The starting design is a 63-residue minibinder with three helices, modelled against S-formylglutathione hydrolase from Pseudomonadota. All structures and outcomes here are computed rather than measured, so every effect on binding is a prediction.

Target sequence: MELIEQSRIFEGRQLRLRHASSSCHCDMTLAIFLPPQAVDQSVPVVWWLSGLTCNDQNFTTKAGAQRIAAELGLAIIAPDTSPRGAEVPDAEDGAWDFGQGAGFYVNATQAPYDRHYQMADYIQQELPSAIQQALPSLLKDFKPLDFSRQSISGHSMGGHGALTLAIKHPEQYRSASAFAPICAPSDCPWGQKALGAYIGQDRNAWRKYDAVALLEDRGYSKPLLVDQGMADSFLDVQLMPDRLEKICQEKRIPLTLNRRAGYDHSYYFISTFIESHLRFHAEALAQV

Starting binder: HGGLTPAQKRERVEALTRMIKSDVDMTDERAREILDEQEEIARELGDDDLLADIQDDRPLGLM

Predicted starting complex, target first:
């Protein structure tokens, strides 16, 4: 793992790293924010999963999360959204909603995507281990991160990713939150395109990558926090927050769904409410 | 975009989207320049459907 950029911010450290991924079979890029408390203690981790078209830099440059994370003593890890490179299959028509920049946080099973598009395993299994092994030698002035205390958050496609990973791995992630998540990808155009290509046409196989379906099939016992901008142009066709609310009510899952009048799908929306999400996670991560 | 055929202009629009998607170092300033070039090409073609598609996708290119 190679440290490619670092900067001081709010007395912490914003890092950019690159490594050869064994899950994705290519070089992968990620960002890590280290809070100032990480010099003296092993701090907990919040995962940030980005949406369609994004890389690790959209969050680190636009969300304004570092000030609050520095106050709360939280590390934040923002991986890239897909495998990258000339050898990685992409959308033939250059579409935004599939391929590079649109890994959908699945483990693809259908050729040609099955070799590289392993984002669920990459984030859940590979990346925690890779950081634990490499980061102490790269930044000797900081204590190791405490991966026994992890929480997860994300935006849009990454909101789908955060919810589905947390529901599948409740012992790993202490809390989950999302901004404008794709709640029911089995039933929206973005999700149907991605799942059809990455997984195939068996709709039963899609259920493990659909937050509404996972809540129906497995349940969940922890609080969920979701913010949804009500001026979001994708709201009615792609995001479907009412479906998430309905299944949480039926299964008695504690959901806070904040419908934010006048907010859209942009990082202006995210930056407005990122503090409330980080405080929600900090509370869960502080429990012994 | 003088010197490109209509077919080459359409291929350029698709290639420009791939440039944004594939570049892990893409900046907002560079992405905006690329999206502006796509709109210029669509206007040169007189293709109102393509222009509308580009404009509808512009928020995704500027995330």

The binder's first helix lies along a target loop that includes Asp90, Asp93 and Trp96, with binder Lys21 forming a salt bridge to Asp90. Further along the binder, Val24 and Asp25 meet target Arg84 and Arg16, and Asp28 pairs with target Lys62. The third helix and the tail run past target Trp96, Thr53 and His265. This design is the current lead at the outset, and each variant is made from, and compared with, the lead of the moment.

I20A+L62V shortens two binder side chains: Ile20 in the first helix, which rests on target Trp96, and Leu62 in the third, which grazes target Lys62. The modelled interaction stays about the same, and neither substitution is kept. Ala20 still reaches Trp96, Val62 settles against target Thr53, and hydrogen bonds appear elsewhere to target Asn55 and Asn58. The full bulk of the original side chains seems dispensable.

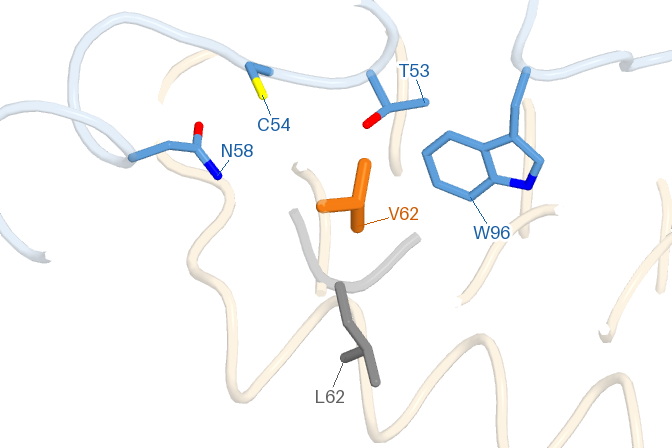
L62V beside target Thr53, Cys54, Asn58 and Trp96, with the old side chain gray, the new one orange and target residues blue. Throughout, dashed lines are the polar contacts of just the one model drawn; the discussion ignores those that don't recur across predictions.

S22R replaces a first-helix serine that only skims target Arg84 and Gln100. The modelled interaction gets stronger, and this variant becomes the current lead. Arg22 lies against target Gly85 and Ala86, so its length probably lets it cover loop surface that serine cannot reach. The gain comes despite some losses elsewhere, including the salt bridge from binder Asp28 to target Lys62.

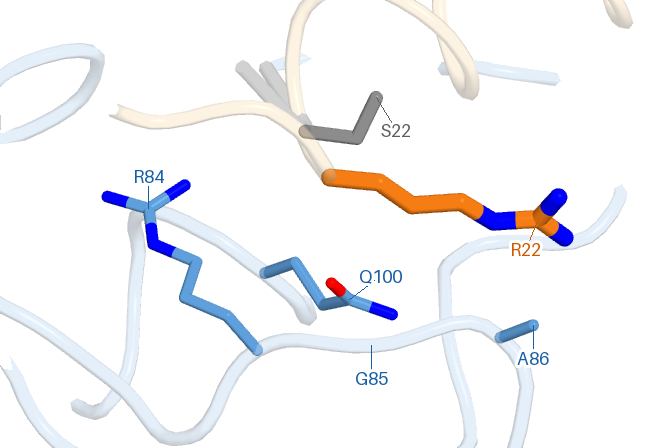
S22R with target Arg84, Gly85, Ala86 and Gln100.

In the third helix, L60M changes a leucine in light contact with target Thr53 and Phe234. The modelled interaction is essentially unchanged, so the lead keeps its leucine. Met60 sits more closely on Thr53, while binder Asp57 loses a hydrogen bond to target Trp96. The two small effects may cancel.

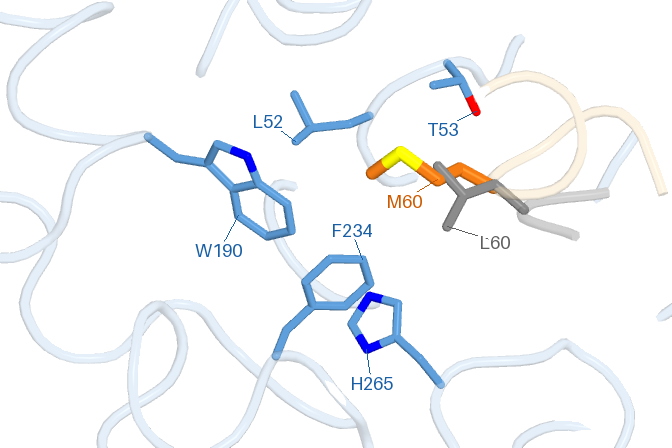
L60M among target Leu52, Thr53, Trp190, Phe234 and His265.

R18W puts tryptophan in place of binder Arg18, which hydrogen-bonds from the first helix to the backbone of target Glu92. The modelled interaction gets much weaker. The variant cannot be placed reliably on the target, so its contacts are unknown. A flexible, positive side chain plausibly suits this acidic loop better than a bulky, neutral ring.

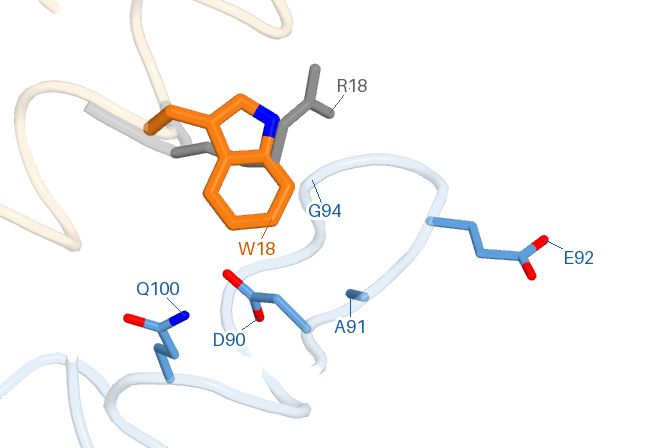
R18W near target Asp90, Ala91, Glu92 and Gly94.

I20L+R22P+D25P alters the first helix and the loop after it. In the lead, Ile20 touches target Trp96, Arg22 covers target Gly85 and Ala86, and Asp25 forms salt bridges with the target's Arg16 and Arg18. The result is a far weaker modelled interaction, with no dependable binding arrangement. Proline could distort the helix at position 22 and cannot form salt bridges at position 25, but the three effects cannot be separated.

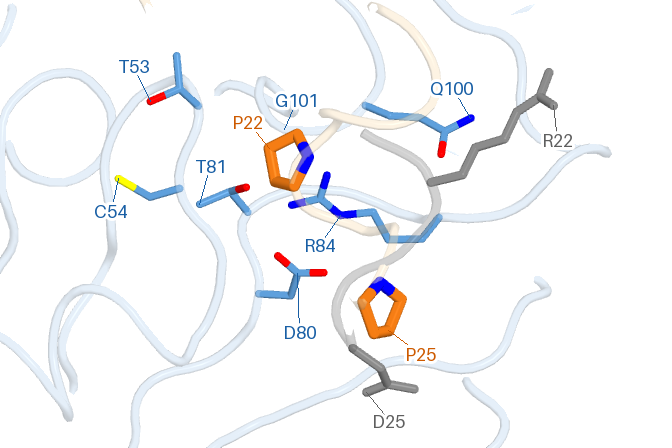
D25P and R22P, with the variant laid onto the earlier design's pose, near target Asp80, Arg84 and Gln100.

D25G removes just the side chain of that loop aspartate, the partner of the target's Arg16 and Arg18. The modelled interaction weakens sharply. Gly25 retains only a marginal contact with Arg16. The likely cause is the loss of a negative charge facing two arginines, although glycine may also loosen the loop.

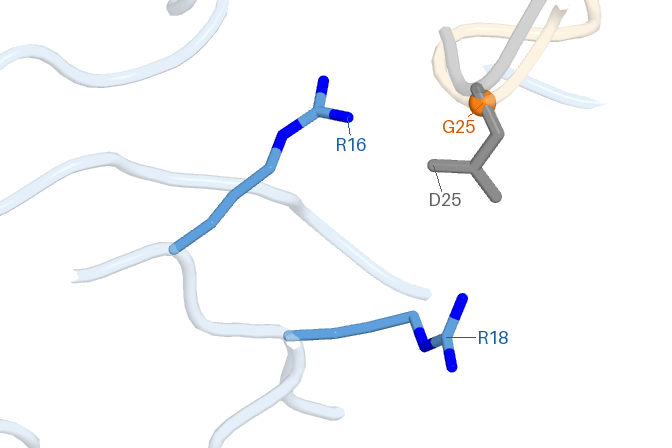
D25G opposite the target's Arg16 and Arg18.

E14D+L62Q shortens Glu14, which leans on target Asp93 from the first helix, and puts a polar side chain in place of Leu62, which in this lead brushes target Cys54. Together they make the modelled interaction much weaker. No trustworthy placement emerges, so contacts cannot explain the result. Aspartate favors helices less than glutamate does, and glutamine gives up hydrophobic surface, so either could contribute.

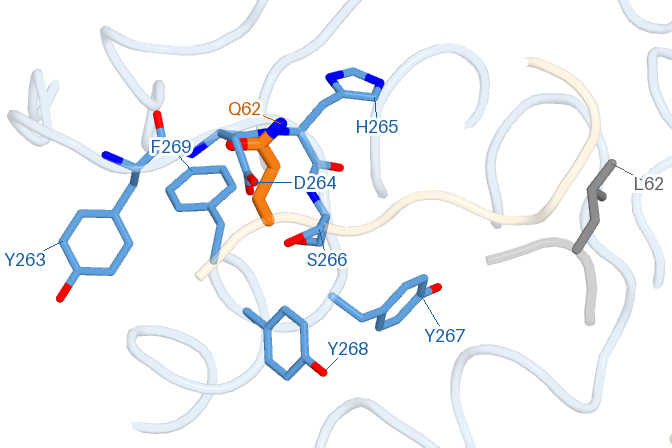
L62Q, with the variant laid onto the earlier design's pose, beside target His265, Ser266, Tyr267 and Tyr268.

V24I adds one carbon to a loop valine that nestles against target Asn55 and Arg84 and hydrogen-bonds through its backbone to target Arg16. The modelled interaction becomes far weaker. Ile24 keeps those contacts and also reaches target Thr29, while binder Arg22 slips off target Gly85. These changes hardly account for so large a drop. The site may simply be too tight to take isoleucine without strain.

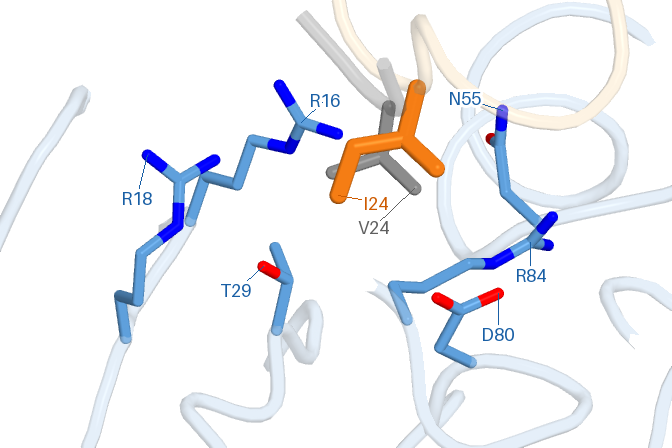
V24I surrounded by target Arg16, Thr29, Asn55 and Arg84.

R18Y+R22Y+V24L replaces binder Arg18, bonded to the backbone of target Glu92; Arg22, lying on target Gly85 and Ala86; and Val24, set against target Asn55 and Arg84. A much weaker modelled interaction follows, and the binder's position becomes uncertain. No single substitution can be blamed, but the result agrees with the earlier responses to a ring at position 18 and extra bulk at position 24.

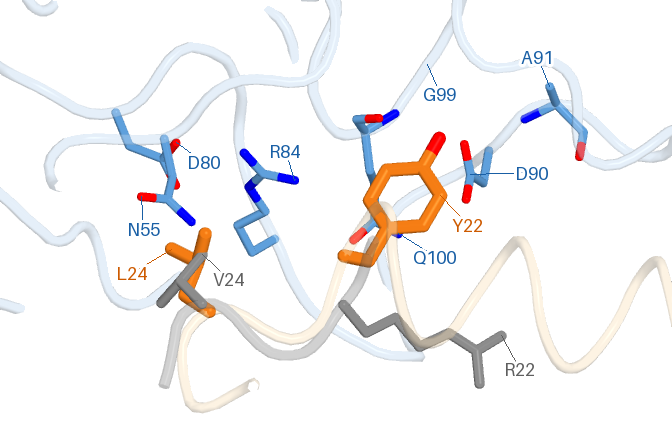
V24L and R22Y, with the variant laid onto the earlier design's pose, near target Asn55, Arg84, Asp90 and Gln100.

R18H+D25K+L62M changes the binder arginine that bonds to target Glu92, the aspartate that pairs with the target's Arg16 and Arg18, and the leucine that grazes target Cys54. The modelled interaction gets far weaker, leaving no reliable complex to inspect. Lysine at position 25 would face two positive side chains, a plausible penalty given D25G, though the other substitutions may add to it. The current lead still carries only S22R.

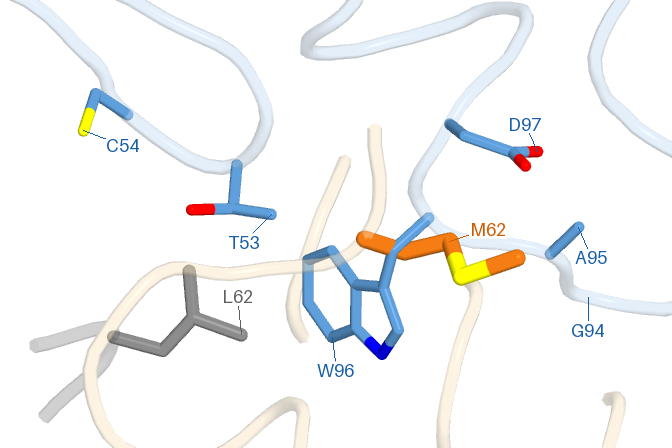
L62M, with the variant laid onto the earlier design's pose, near target Thr53, Cys54 and Trp96.

E14K+D56E+L60M reverses the charge of Glu14, next to target Asp93, and makes two changes in the third helix. There, Asp56 has no lasting target contact and Leu60 lightly touches target Thr53 and Phe234. The modelled interaction strengthens, and all three substitutions pass into the current lead. Lys14 stays against Asp93, Glu56 finds no steady partner, and Met60 only brushes Thr53. A positive charge beside the acidic loop is an attractive explanation, especially as L60M alone made little difference, but E14K is not tested by itself.

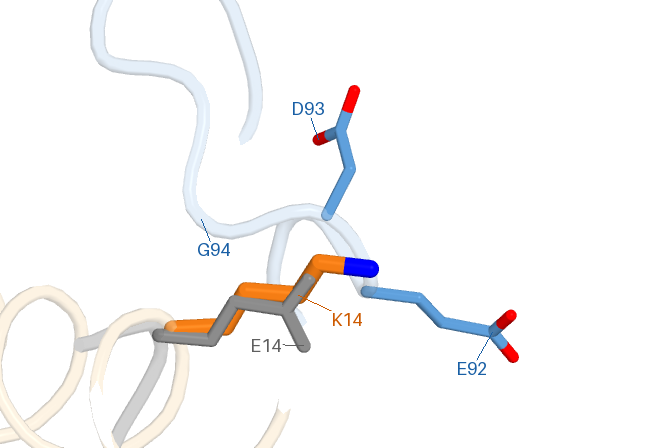
E14K beside target Glu92, Asp93 and Gly94.

D57F+P59F places two phenylalanines in the third helix, where neither Asp57 nor Pro59 touches the target consistently in the lead. The modelled interaction gets much stronger, and the pair is carried forward. Phe57 rests on target Thr53 and Trp96, and Phe59 on target His265 and Ser266. The binder also shifts: its Asp53 and Glu56 now engage Trp96, and its Asp28 regains the salt bridge to target Lys62, while its Thr17 and Arg18 give up contacts along the acidic loop. The rings probably bury surface that was poorly covered, and removing proline may steady the helix. How the gain divides between them is unknown.

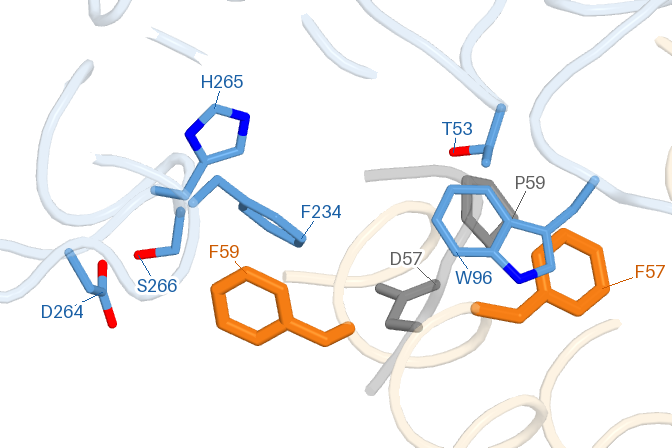
P59F and D57F, with the old binder laid onto the new pose, among target Thr53, Trp96, His265 and Ser266.

M63Q changes the binder's terminal methionine, whose side chain lies on target Tyr268 and whose backbone hydrogen-bonds to that of target Tyr267. The modelled interaction holds roughly level, and methionine stays. Gln63 keeps the backbone bond but loses Tyr268, while binder Thr17 returns to target Trp96. This suggests that the side chain here contributes little.

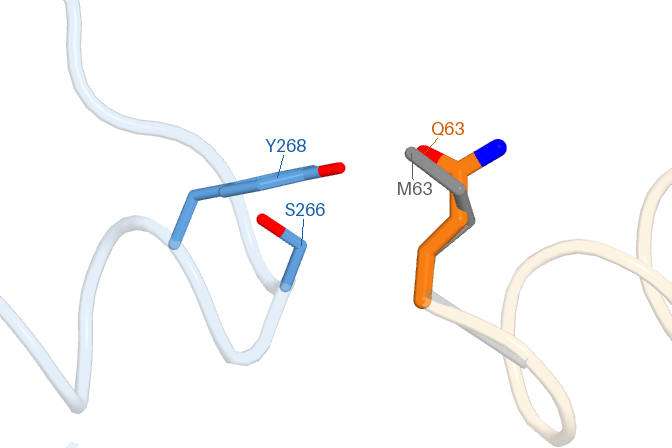
M63Q next to target Ser266 and Tyr268.

K21Y+G61T alters both the first and third helices. Lys21 forms a salt bridge with target Asp90, hydrogen-bonds to the backbone of target Ala95 and Phe98, touches target Gln100, and bonds through its own backbone to target Arg84. The backbone of Gly61 bonds to target Thr53 and Asn58. The modelled interaction gets weaker, and the lead stands. Tyr21 keeps Arg84 and Gln100 and hydrogen-bonds to Asp90, but loses the salt bridge and the bonds to Ala95 and Phe98. Thr61 loses the bond to Thr53. A tyrosine hydroxyl is probably a poor stand-in for lysine's charged amine, although either substitution could be responsible.

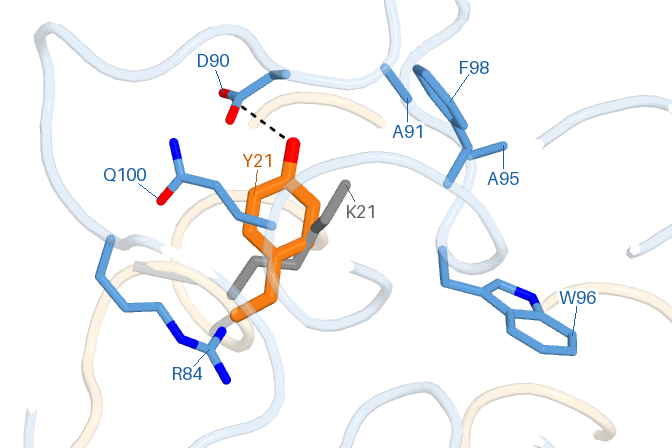
K21Y among target Arg84, Asp90, Ala95, Phe98 and Gln100.

L4M+G61V+L62F changes Leu4, a loop residue with no regular target contact; Gly61, bonded to target Thr53 and Asn58; and Leu62, whose backbone now bonds to target Lys62. There is no appreciable change in the modelled interaction, and the substitutions are not kept. Met4 remains unengaged, Val61 loses glycine's hydrogen bonds, and Phe62 preserves the bond to Lys62. Binder Asp28 loses its salt bridge, but new contacts with target Trp96 and His155 may compensate. Tolerance of valine at position 61 hints that K21Y was the costlier part of the previous variant.

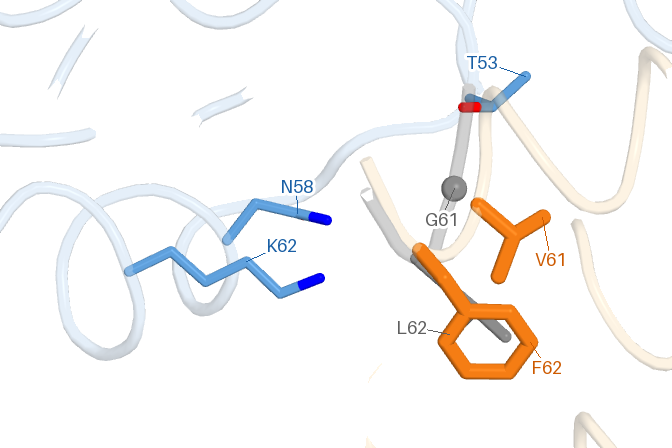
G61V and L62F with target Thr53, Asn58 and Lys62.

M26L exchanges a loop methionine that only just reaches target Gln57. The modelled interaction is about as strong as before, and the lead is retained. Leu26 makes the same glancing contact, and binder Lys21 picks up target Trp96. A swap between similar hydrophobic residues apparently matters little at this edge of the interface.

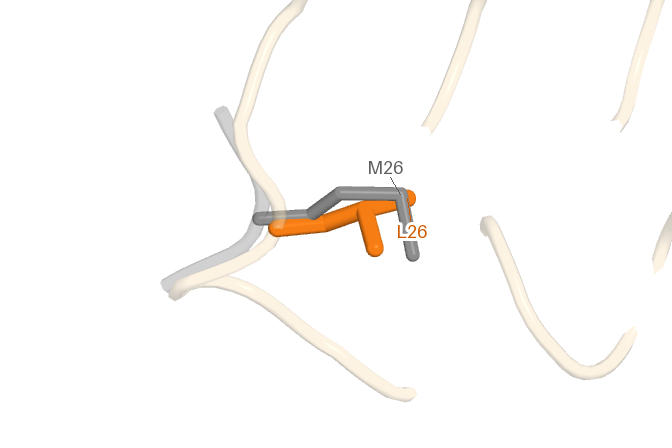
M26L, with no target residue close enough to be drawn.

The best design overall carries E14K+S22R+D56E+D57F+P59F+L60M. Its modelled interaction is far stronger than that of the starting design, and its interface is predicted with confidence.

Final binder: HGGLTPAQKRERVKALTRMIKRDVDMTDERAREILDEQEEIARELGDDDLLADIQEFRFMGLM

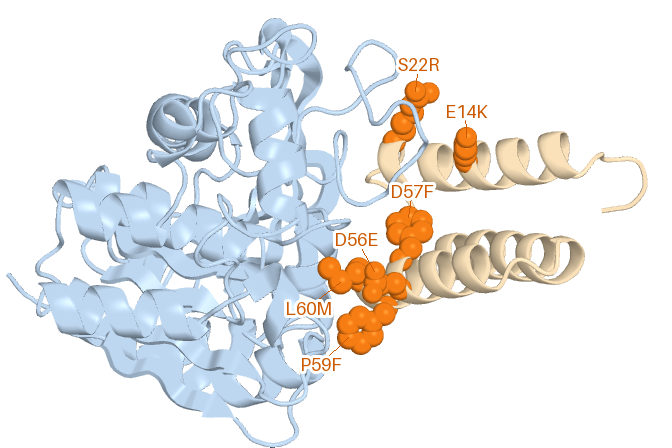
The whole final complex, with the target pale blue, the binder pale orange and the side chains that differ from the start as orange spheres.

Against this target, the predictions favor a binder that matches local charge at one part of the interface and buries hydrophobic surface at the other. Along the target's loop from Arg84 to Gln100, they favor long, positive side chains on the first helix: Lys21 paired with target Asp90, arginines at positions 18 and 22, and possibly lysine at position 14. In the binder's following loop, they favor a compact valine at position 24 and a negative charge at position 25, facing the target's Arg16 and Arg18. On the third helix, they favor phenylalanines at positions 57 and 59 together, covering target Thr53, Trp96 and His265, with a hydrophobic residue at position 60. Binder positions 61 to 63 make mostly backbone contacts and, like position 26, appear to allow some variety.

The changes to avoid, according to the predictions, are removing the negative charge at binder position 25, enlarging Val24 and putting a bulky ring at position 18. Replacing Lys21 and introducing prolines around the end of the first helix also look unfavorable, though that evidence comes only from combined substitutions.